Biochemist: The site mixes greasy side chains with charges and exposed backbone, so a binder must cover the first without stranding the rest. The target is a helix-turn-helix domain-containing protein from the Vibrio harveyi group: NGQMNEDKLLSFGDRVRKARAMHSPKLNQYQLAERAGLKQSTISRIEKGDFQGTAKLVELAAALNVSPIWLSTGEGDMKPQGGDEHSELQRLSHAVQRLGLNREQVEELVNQAIIIATKMI

The starting nanobody, numbered sequentially, is: QVQLVETGGGLVQAGGSLRLSCVASGGISSIQYMGWFRQAPGKERDFVAGISMSKGKTYYQDSVKGRFTISRDNAKNTVYLQMNSLKPEDTAVYYCKAIVRVYGSVYGDKSVWGRGTLVTVSS

Co-folded model of the target and the binder:
């Protein structure tokens, strides 16, 4: 209802702040940064909208325990999605395995794919 | 950098109407969403209404549905909030908000806020 409608009017930084505040106990910026492998100053800049990097969306979403799609776009359920809900994504997963991409390459692929997807909406 | 200017606030009797305007200006390449939030004295800032600048889809808090209408004029980068059947509970400072895309970043947007315009609804 109203809360889902509001998520479209949140920036990326607003969604990060919202997700931190919903933890019990609340995560402060330092705790989030530690979990995500980022500096606290980076989290502060992200939340203010001042950060221009292409950093670690998947790691940040995992540290916050939220869906990376929701975090990057405001679309869908805030909670992480655990199942295979799209057969096309299964094909991509199998291709990644066959190509032998390491973890860092997979993380970069996912980050770029999400950037592309945000342009489609 | 995008700047937002709200106009149209004022004093109105319960049952009356007001129309707020929010004009966006600046060198930012695109605004994805615009909308209105309000803050009553002693309360947190609450969502009121929003609109997609590209698709025109509108979003409303339940308490204002049927009374408030958000609309846009993309040629002017302006968003309007028509507020009808106003109640004393609608008294607040109304803030315009924009979600602005910043190209080249996975964190690709930021929030911009206006200065606010006061709406007072007397009984």
């Amino acid at each position: 209802n109203g809360q889902m409608n509001e998520d479209k009017l949140l920036s990326f930084g607003d969604r990060v702040r919202k997700a931190r505040a919903m933890h019990s106990p609340k995560l402060n910026q330092y705790q989030l940064a530690e979990r995500a492998g980022l500096k606290q100053s980076t989290i502060s800049r992200i939340e203010k909208g001042d950060f221009q990097g292409t950093a670690k969306l998947v790691e940040l979403a995992a540290a916050l325990n939220v869906s990376p799609i929701w975090l990057s776009t405001g679309e869908g359920d805030m909670k992480p999605q655990g199942g295979d809900e799209h057969s096309e994504l299964q094909r991509l997963s199998h291709a990644v395995q066959r190509l032998g991409l390491n973890r860092e390459q997979v993380e970069e692929l996912v980050n770029q794919a999400i950037i592309i997807a945000t342009k489609m909406i | 950098q995008v700047q937002l200017v709200e106009t149209g606030g004022g004093l109105v009797q319960a049952g009356g109407s007001l129309r707020l305007s929010c004009v966006a200006s600046g060198g930012i390449s695109s605004i994805q969403y615009m909308g209105w939030f309000r803050q009553a004295p002693g309360k947190e800032r609450d969502f009121v209404a929003g609109i997609s600048m590209s698709k025109g889809k509108t979003y409303y808090q339940d308490s204002v549905k049927g009374r408030f209408t958000i609309s846009r004029d993309n040629a002017k980068n302006t968003v309007y909030l028509q507020m009808n059947s106003l109640k004393p509970e609608d008294t607040a400072v109304y803030y315009c908000k924009a979600i602005v895309r910043v190209y080249g970043s996975v964190y690709g947007d930021k929030s911009v806020w206006g200065r606010g315009t006061l709406v007072t609804v007397s009984s």

Structural biologist: All structures and binding outcomes here are computed, with none measured. Each variant is compared with the template, the best design so far.

Biochemist: Binder Tyr33 lies against target Lys8 and Leu9, Val102 grazes target Gln52, and Asp109 touches target Ser11 and the Phe12 backbone. Does binding get worse or better with p.Tyr33Arg/p.Val102Ala/p.Asp109Ser?

Structural biologist: Worse, by prediction. Arg33 hydrogen-bonds to the target's Lys8 backbone but leaves Leu9 and approaches Arg15, while Ser109 loses target Ser11. Repulsion and lost packing may both contribute.

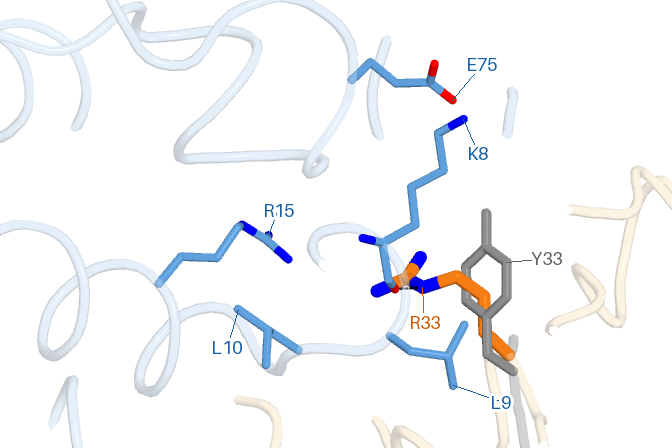
The binder's p.Tyr33Arg near target Lys8, Leu9 and Arg15, with the old side chain gray, the new orange and target residues blue. The close-ups each come from a single predicted structure, whose polar contacts are dashed; the description keeps to bonds found in a majority of the models.

Biochemist: In CDR3, Ile99 covers target Leu9, Leu10 and Ser11, and Gly104 brushes target Gln52. Is complex formation favoured or disfavoured by p.Tyr33Phe/p.Ile99Asn/p.Gly104Pro?

Structural biologist: Strongly disfavoured, with no reliable pose predicted. A polar amide against leucines is one suspect, though proline could also distort the loop.

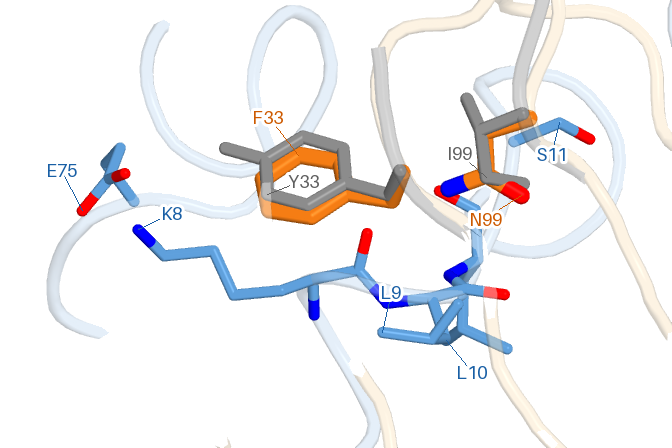
Substitutions p.Ile99Asn and p.Tyr33Phe beside target Lys8, Leu9 and Leu10.

Biochemist: Binder Lys55 hydrogen-bonds to the target's Ile121 backbone, and Ser111 to target Asp14. Would you expect p.Lys55Arg/p.Ser111Lys to loosen the hold?

Structural biologist: Yes, the predicted hold loosens greatly, leaving no trustworthy pose. Lysine complements aspartate in charge but may be too long here.

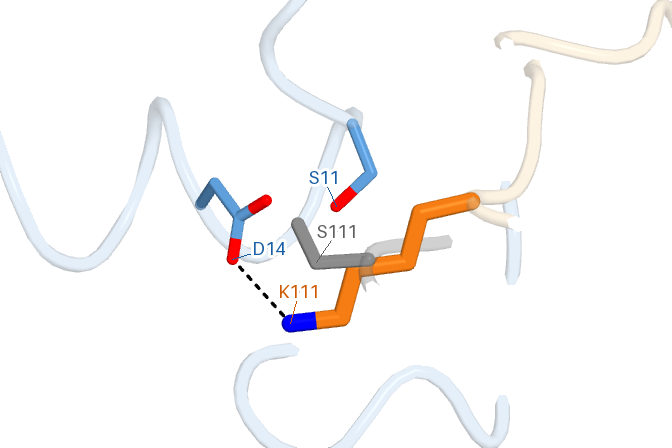
Substitution p.Ser111Lys beside target Ser11 and Asp14.

Biochemist: Binder Ser105 touches target Gln52 and the Gly53 backbone; Tyr107 rests on target Phe12 and Ala55, bonding to the latter's backbone. Is p.Ser105Gly/p.Tyr107Asp worse or better?

Structural biologist: Far worse, with no convincing complex modelled. Burying a carboxylate on that hydrophobic surface is probably costly.

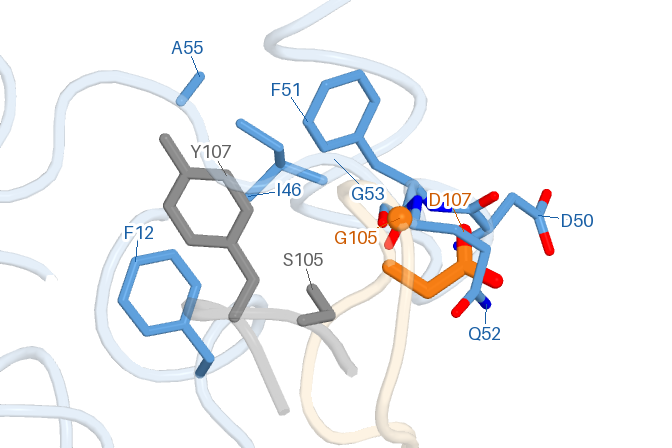
Substitutions p.Tyr107Asp and p.Ser105Gly near target Phe12, Gln52 and Ala55.

Biochemist: Tyr59 in CDR2 lies along target Asn5 and Lys8. Is the complex favoured by p.Tyr33Lys/p.Tyr59Phe/p.Tyr107Leu?

Structural biologist: Favoured, in the prediction, making this the template. Lys33 hydrogen-bonds to the backbones of target Lys8 and Thr73 and forms a salt bridge with Glu75. Phe59 keeps its predecessor's contacts, Leu107 moves to target Leu57, and Asp109 gains packing on target Phe12. The lysine's polar contacts may help, but no substitution is isolated.

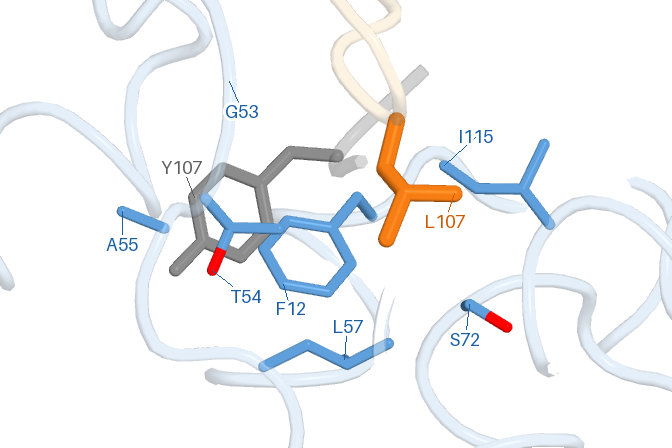
Substitution p.Tyr107Leu near target Phe12, Ala55 and Leu57.

Biochemist: Binder Lys97 bonds to the target's Leu9 backbone and pairs with Asp14; Lys110 leans on target Gly49. Does p.Lys97Leu/p.Lys110Leu loosen the hold?

Structural biologist: Yes, sharply, with no dependable pose computed. Leucine can make neither of Lys97's polar interactions, a likely cause.

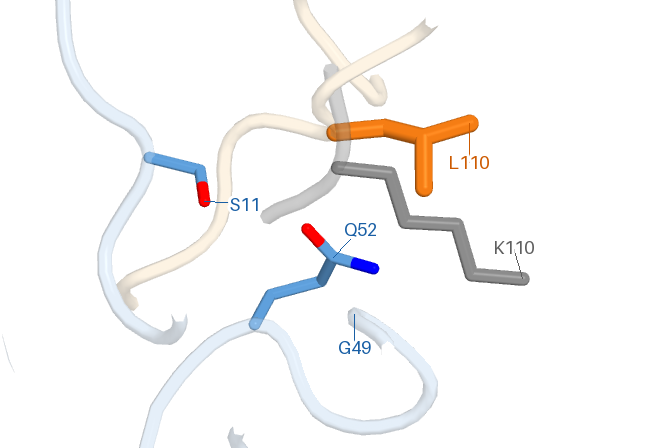
Substitution p.Lys110Leu near target Gly49 and Gln52.

Biochemist: Binder Phe59 meets target Asn5 and Lys8, while Gly108 has no steady contact. Is binding worse or better with p.Phe59Tyr/p.Gly108Arg?

Structural biologist: Predicted to be worse. Tyr59 keeps both contacts, but Arg108 only skims target Phe51 and Gln52, and binder Lys33, Ser105 and Asp109 each lose a contact. Arginine may unsettle the loop.

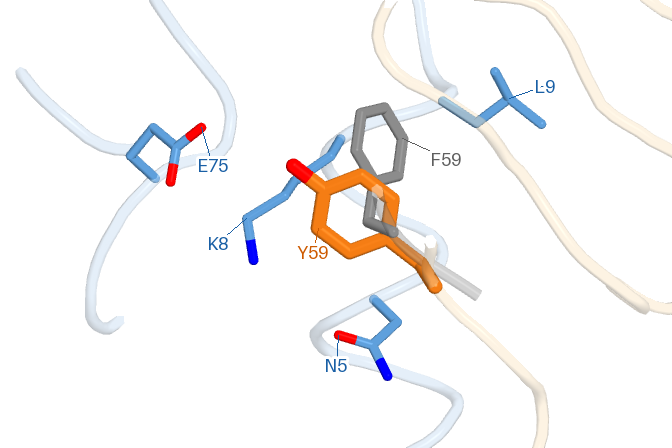
Substitution p.Phe59Tyr beside target Asn5 and Lys8.

Biochemist: Binder Ser111 now only grazes target Ser11 and Asp14. Is association favoured or disfavoured by p.Phe59Ala/p.Lys110Thr/p.Ser111His?

Structural biologist: Heavily disfavoured; the prediction settles on no pose. Alanine presumably gives up the ring's packing, and histidine may crowd target Asp14.

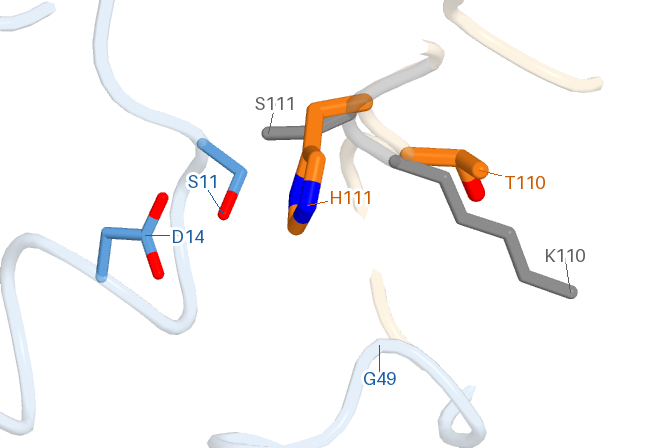
Substitutions p.Ser111His and p.Lys110Thr near target Ser11, Asp14 and Gly49.

Biochemist: Binder Ile99 now covers target Leu9 and Leu10. Would p.Ile99Val/p.Gly108Ser loosen the hold?

Structural biologist: No, the predicted hold is about the same. Val99 trades target Leu10 for Ser11, and Ser108 bonds to the target's Phe51 backbone. A smaller hydrophobe seems tolerated at 99. The template stays.

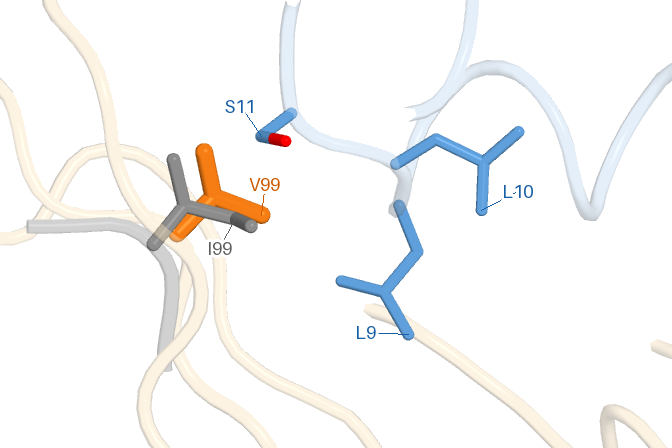
Substitution p.Ile99Val against target Leu9, Leu10 and Ser11.

Biochemist: Gly35 in CDR1 just reaches target Leu9. Is p.Gly35Leu/p.Lys97Arg/p.Ser111Glu worse or better?

Structural biologist: Much worse, with no credible pose predicted. Leu35 may lack room, and Glu111 would put a like charge beside target Asp14.

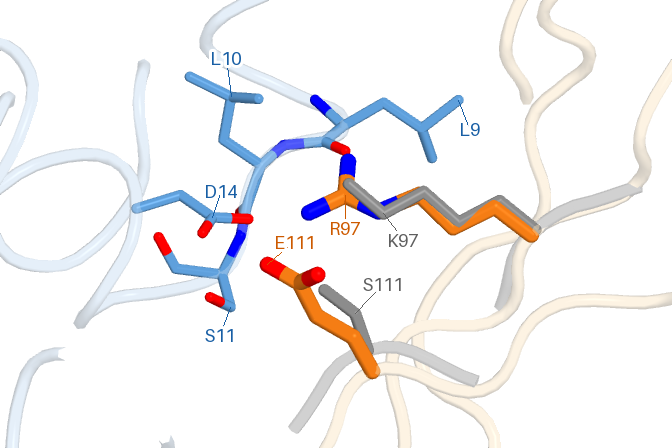
Substitutions p.Lys97Arg and p.Ser111Glu near target Leu9 and Asp14.

Biochemist: Binder Lys55 now rests on target Ile121, and Ser105 still meets target Gln52 and Gly53. Is the complex favoured by p.Lys55Trp/p.Lys97Leu/p.Ser105Gln?

Structural biologist: Strongly disfavoured, without a reliable modelled pose. Losing Lys97's salt bridge is again a suspect, again in company.

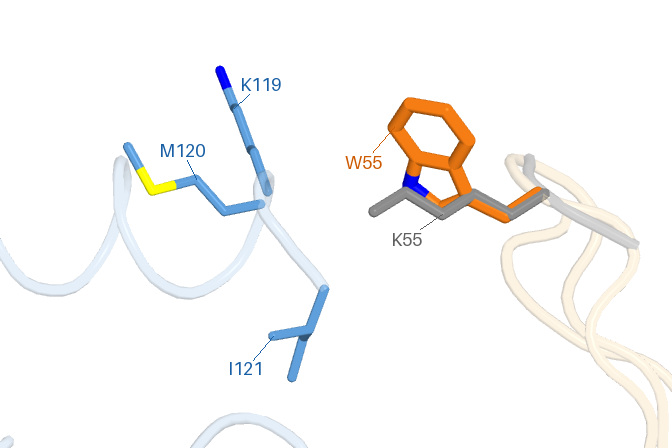
Substitution p.Lys55Trp near target Met120 and Ile121.

Biochemist: Binder Leu107 sits on target Leu57. Would you expect p.Gly35Tyr/p.Phe59Ile/p.Leu107Asp to loosen the hold?

Structural biologist: Yes, greatly; no convincing pose is computed. Bulk at 35 and charge at 107 recur as plausible causes.

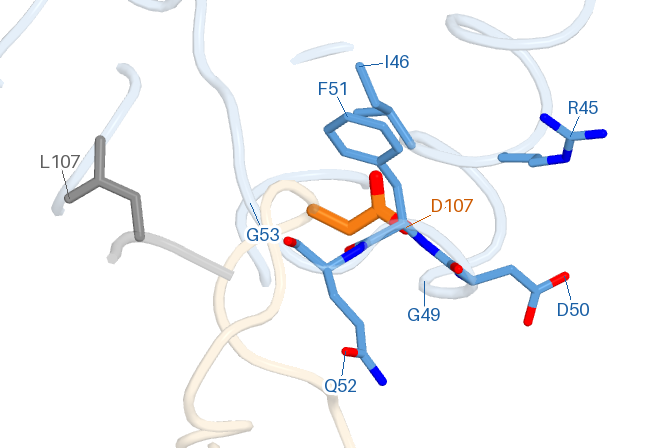
Substitution p.Leu107Asp near target Ile46, Phe51 and Gln52.

Biochemist: Binder Lys57 sits near the like charge of target Lys8, and Val102 grazes target Gln52. Is binding worse or better with p.Lys55Gly/p.Lys57Thr/p.Val102Ile?

Structural biologist: Most likely neither, by prediction. Gly55 and Thr57 make no steady contact, and Ile102 packs against target Gly49. Small gains and losses may cancel.

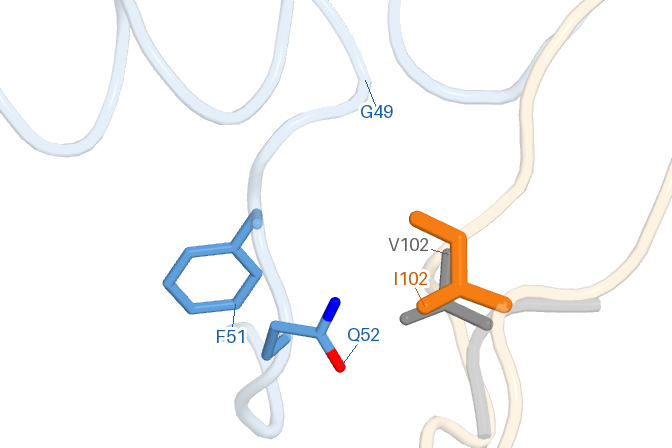
Substitution p.Val102Ile near target Gly49 and Gln52.

Biochemist: With binder Lys110 still on target Gly49, is association favoured or disfavoured by p.Lys55Gly/p.Phe59Tyr/p.Lys110Tyr?

Structural biologist: Neither, in the model, although the pose shifts. Tyr110 meets target Gln52 and Asp109 pairs with target Arg15, perhaps offsetting Tyr59's loss of target Lys8 and Lys33's of target Thr73. Lys55 looks dispensable.

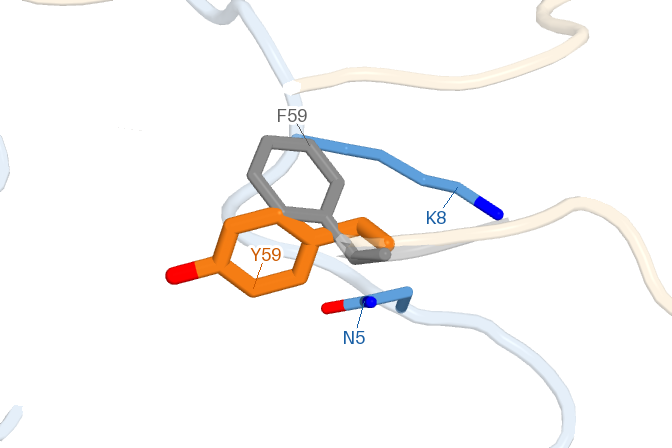
Substitution p.Phe59Tyr beside target Asn5 and Lys8.

Biochemist: Binder Asp109 lies on target Ser11 and Phe12, and Leu107 on target Leu57. Does p.Phe59Tyr/p.Leu107Phe/p.Asp109Ser loosen the hold?

Structural biologist: Yes, the predicted hold loosens. Phe107 spreads over target Phe12, Ala55, Leu57, Ser72 and Ile115, but Ser109 keeps only its backbone bond, Tyr59 loses target Asn5, and Lys110 leaves target Gly49. Those losses may outweigh the ring's gains.

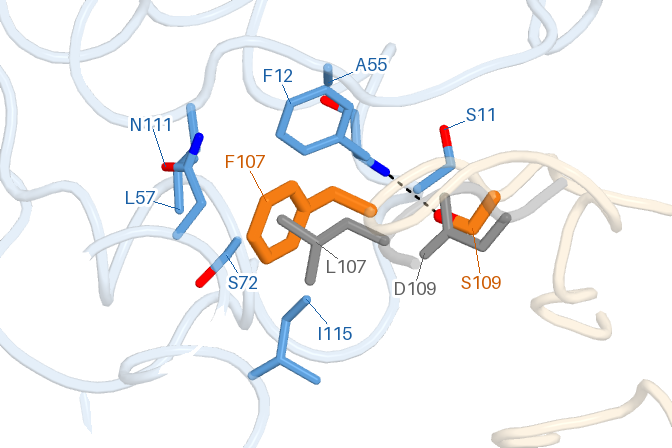
Substitutions p.Leu107Phe and p.Asp109Ser near target Ser11, Phe12 and Leu57.

Biochemist: Binder Tyr103 brushes target Gln52, Val106 touches target Ile115, and Gly108 has no steady partner. Is p.Tyr103Pro/p.Val106Ser/p.Gly108Met worse or better?

Structural biologist: Better, by prediction, and it becomes the template. Met108 nestles against target Phe12, Ile46 and Phe51, and Leu107 gains target Ile115, while Pro103 and Ser106 make only glancing contact. A flexible hydrophobe filling that patch is the likeliest explanation, though unproven.

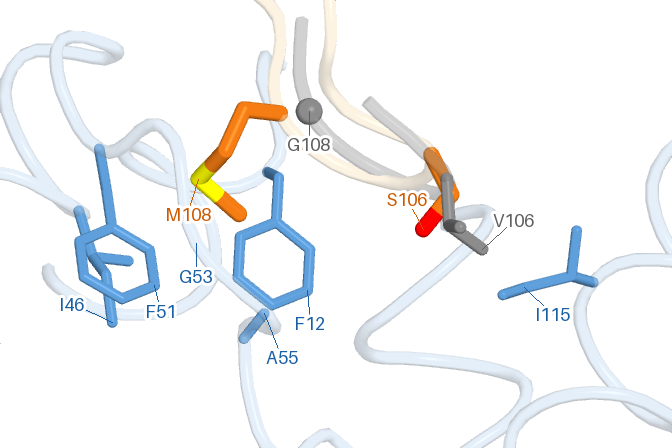
Substitutions p.Gly108Met and p.Val106Ser near target Phe12, Ile46, Phe51 and Ile115.

Biochemist: Binder Gly35 and Gly50 both skim target Leu9, and Ser111 again hydrogen-bonds to target Asp14. Is the complex favoured by p.Gly35Met/p.Gly50Pro/p.Ser111Asn?

Structural biologist: Heavily disfavoured, with no trustworthy pose predicted. The glycines may leave room that target Leu9 needs.

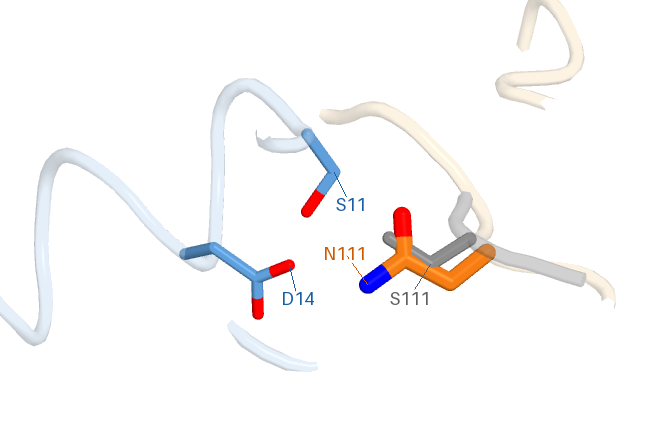
Substitution p.Ser111Asn beside target Ser11 and Asp14.

Biochemist: Binder Lys57 now has no steady contact, and Ser111 retains its bond to target Asp14. Would p.Lys57Thr/p.Ser111Asn loosen the hold?

Structural biologist: No, the predicted hold tightens, giving a new template. Asn111 keeps that bond and Thr57 stays clear, while Lys55 bonds to the target's Met120 backbone and Phe59 gains target Leu9. The substituted residues' own contacts don't explain the gain. The result does point to the glycine replacements as the previous variant's problem.

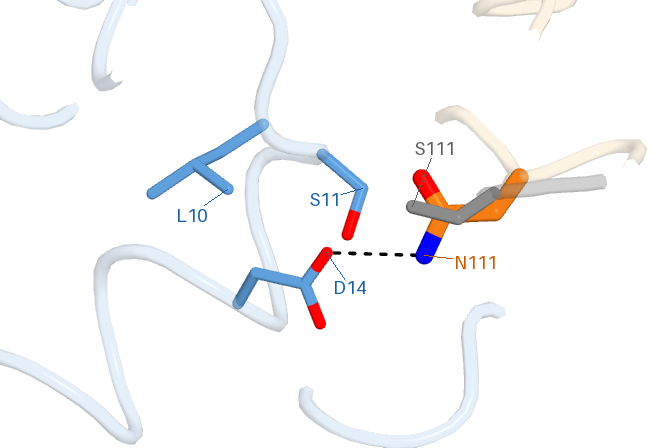
Substitution p.Ser111Asn near target Leu10, Ser11 and Asp14.

Biochemist: Which design is best overall?

Structural biologist: That last one, carrying p.Tyr33Lys/p.Lys57Thr/p.Tyr59Phe/p.Tyr103Pro/p.Val106Ser/p.Tyr107Leu/p.Gly108Met/p.Ser111Asn. It is predicted to bind far better than the start, with moderate confidence in the interface: QVQLVETGGGLVQAGGSLRLSCVASGGISSIQKMGWFRQAPGKERDFVAGISMSKGTTFYQDSVKGRFTISRDNAKNTVYLQMNSLKPEDTAVYYCKAIVRVPGSSLMDKNVWGRGTLVTVSS

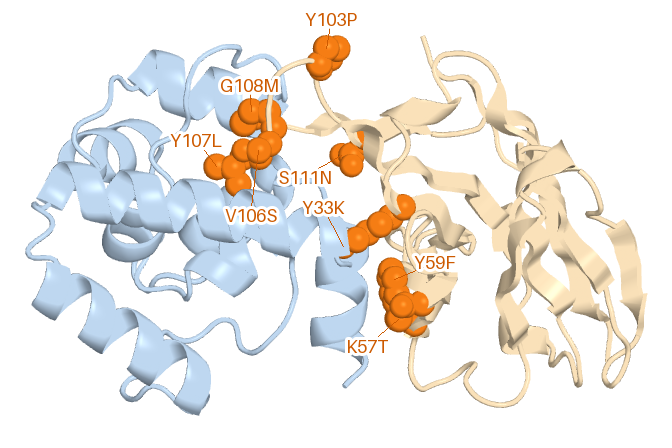
The final complex, with target pale blue, binder pale orange and side chains that differ from the start as orange spheres.

Biochemist: So what does this target want?

Structural biologist: The predictions favour hydrophobic cover for two patches. Binder Phe37, Phe47, Phe59 and a branched hydrophobe at 99 surround target Leu9, with glycines at 35 and 50 apparently leaving room. Binder Leu107 covers target Ala55 and Leu57, while Met108 covers target Phe12, Ile46 and Phe51.

Around these, they favour Lys33 and Lys97 reaching the target's backbone, Asp109 on target Ser11 and Phe12, and Lys97 plus a small, neutral hydrogen-bonder at 111 meeting target Asp14. They argue against bulk at 35, aspartate at 107, large or charged residues at 111, and replacing Lys97 or Asp109. Since substitutions always came in groups, each preference remains an inference.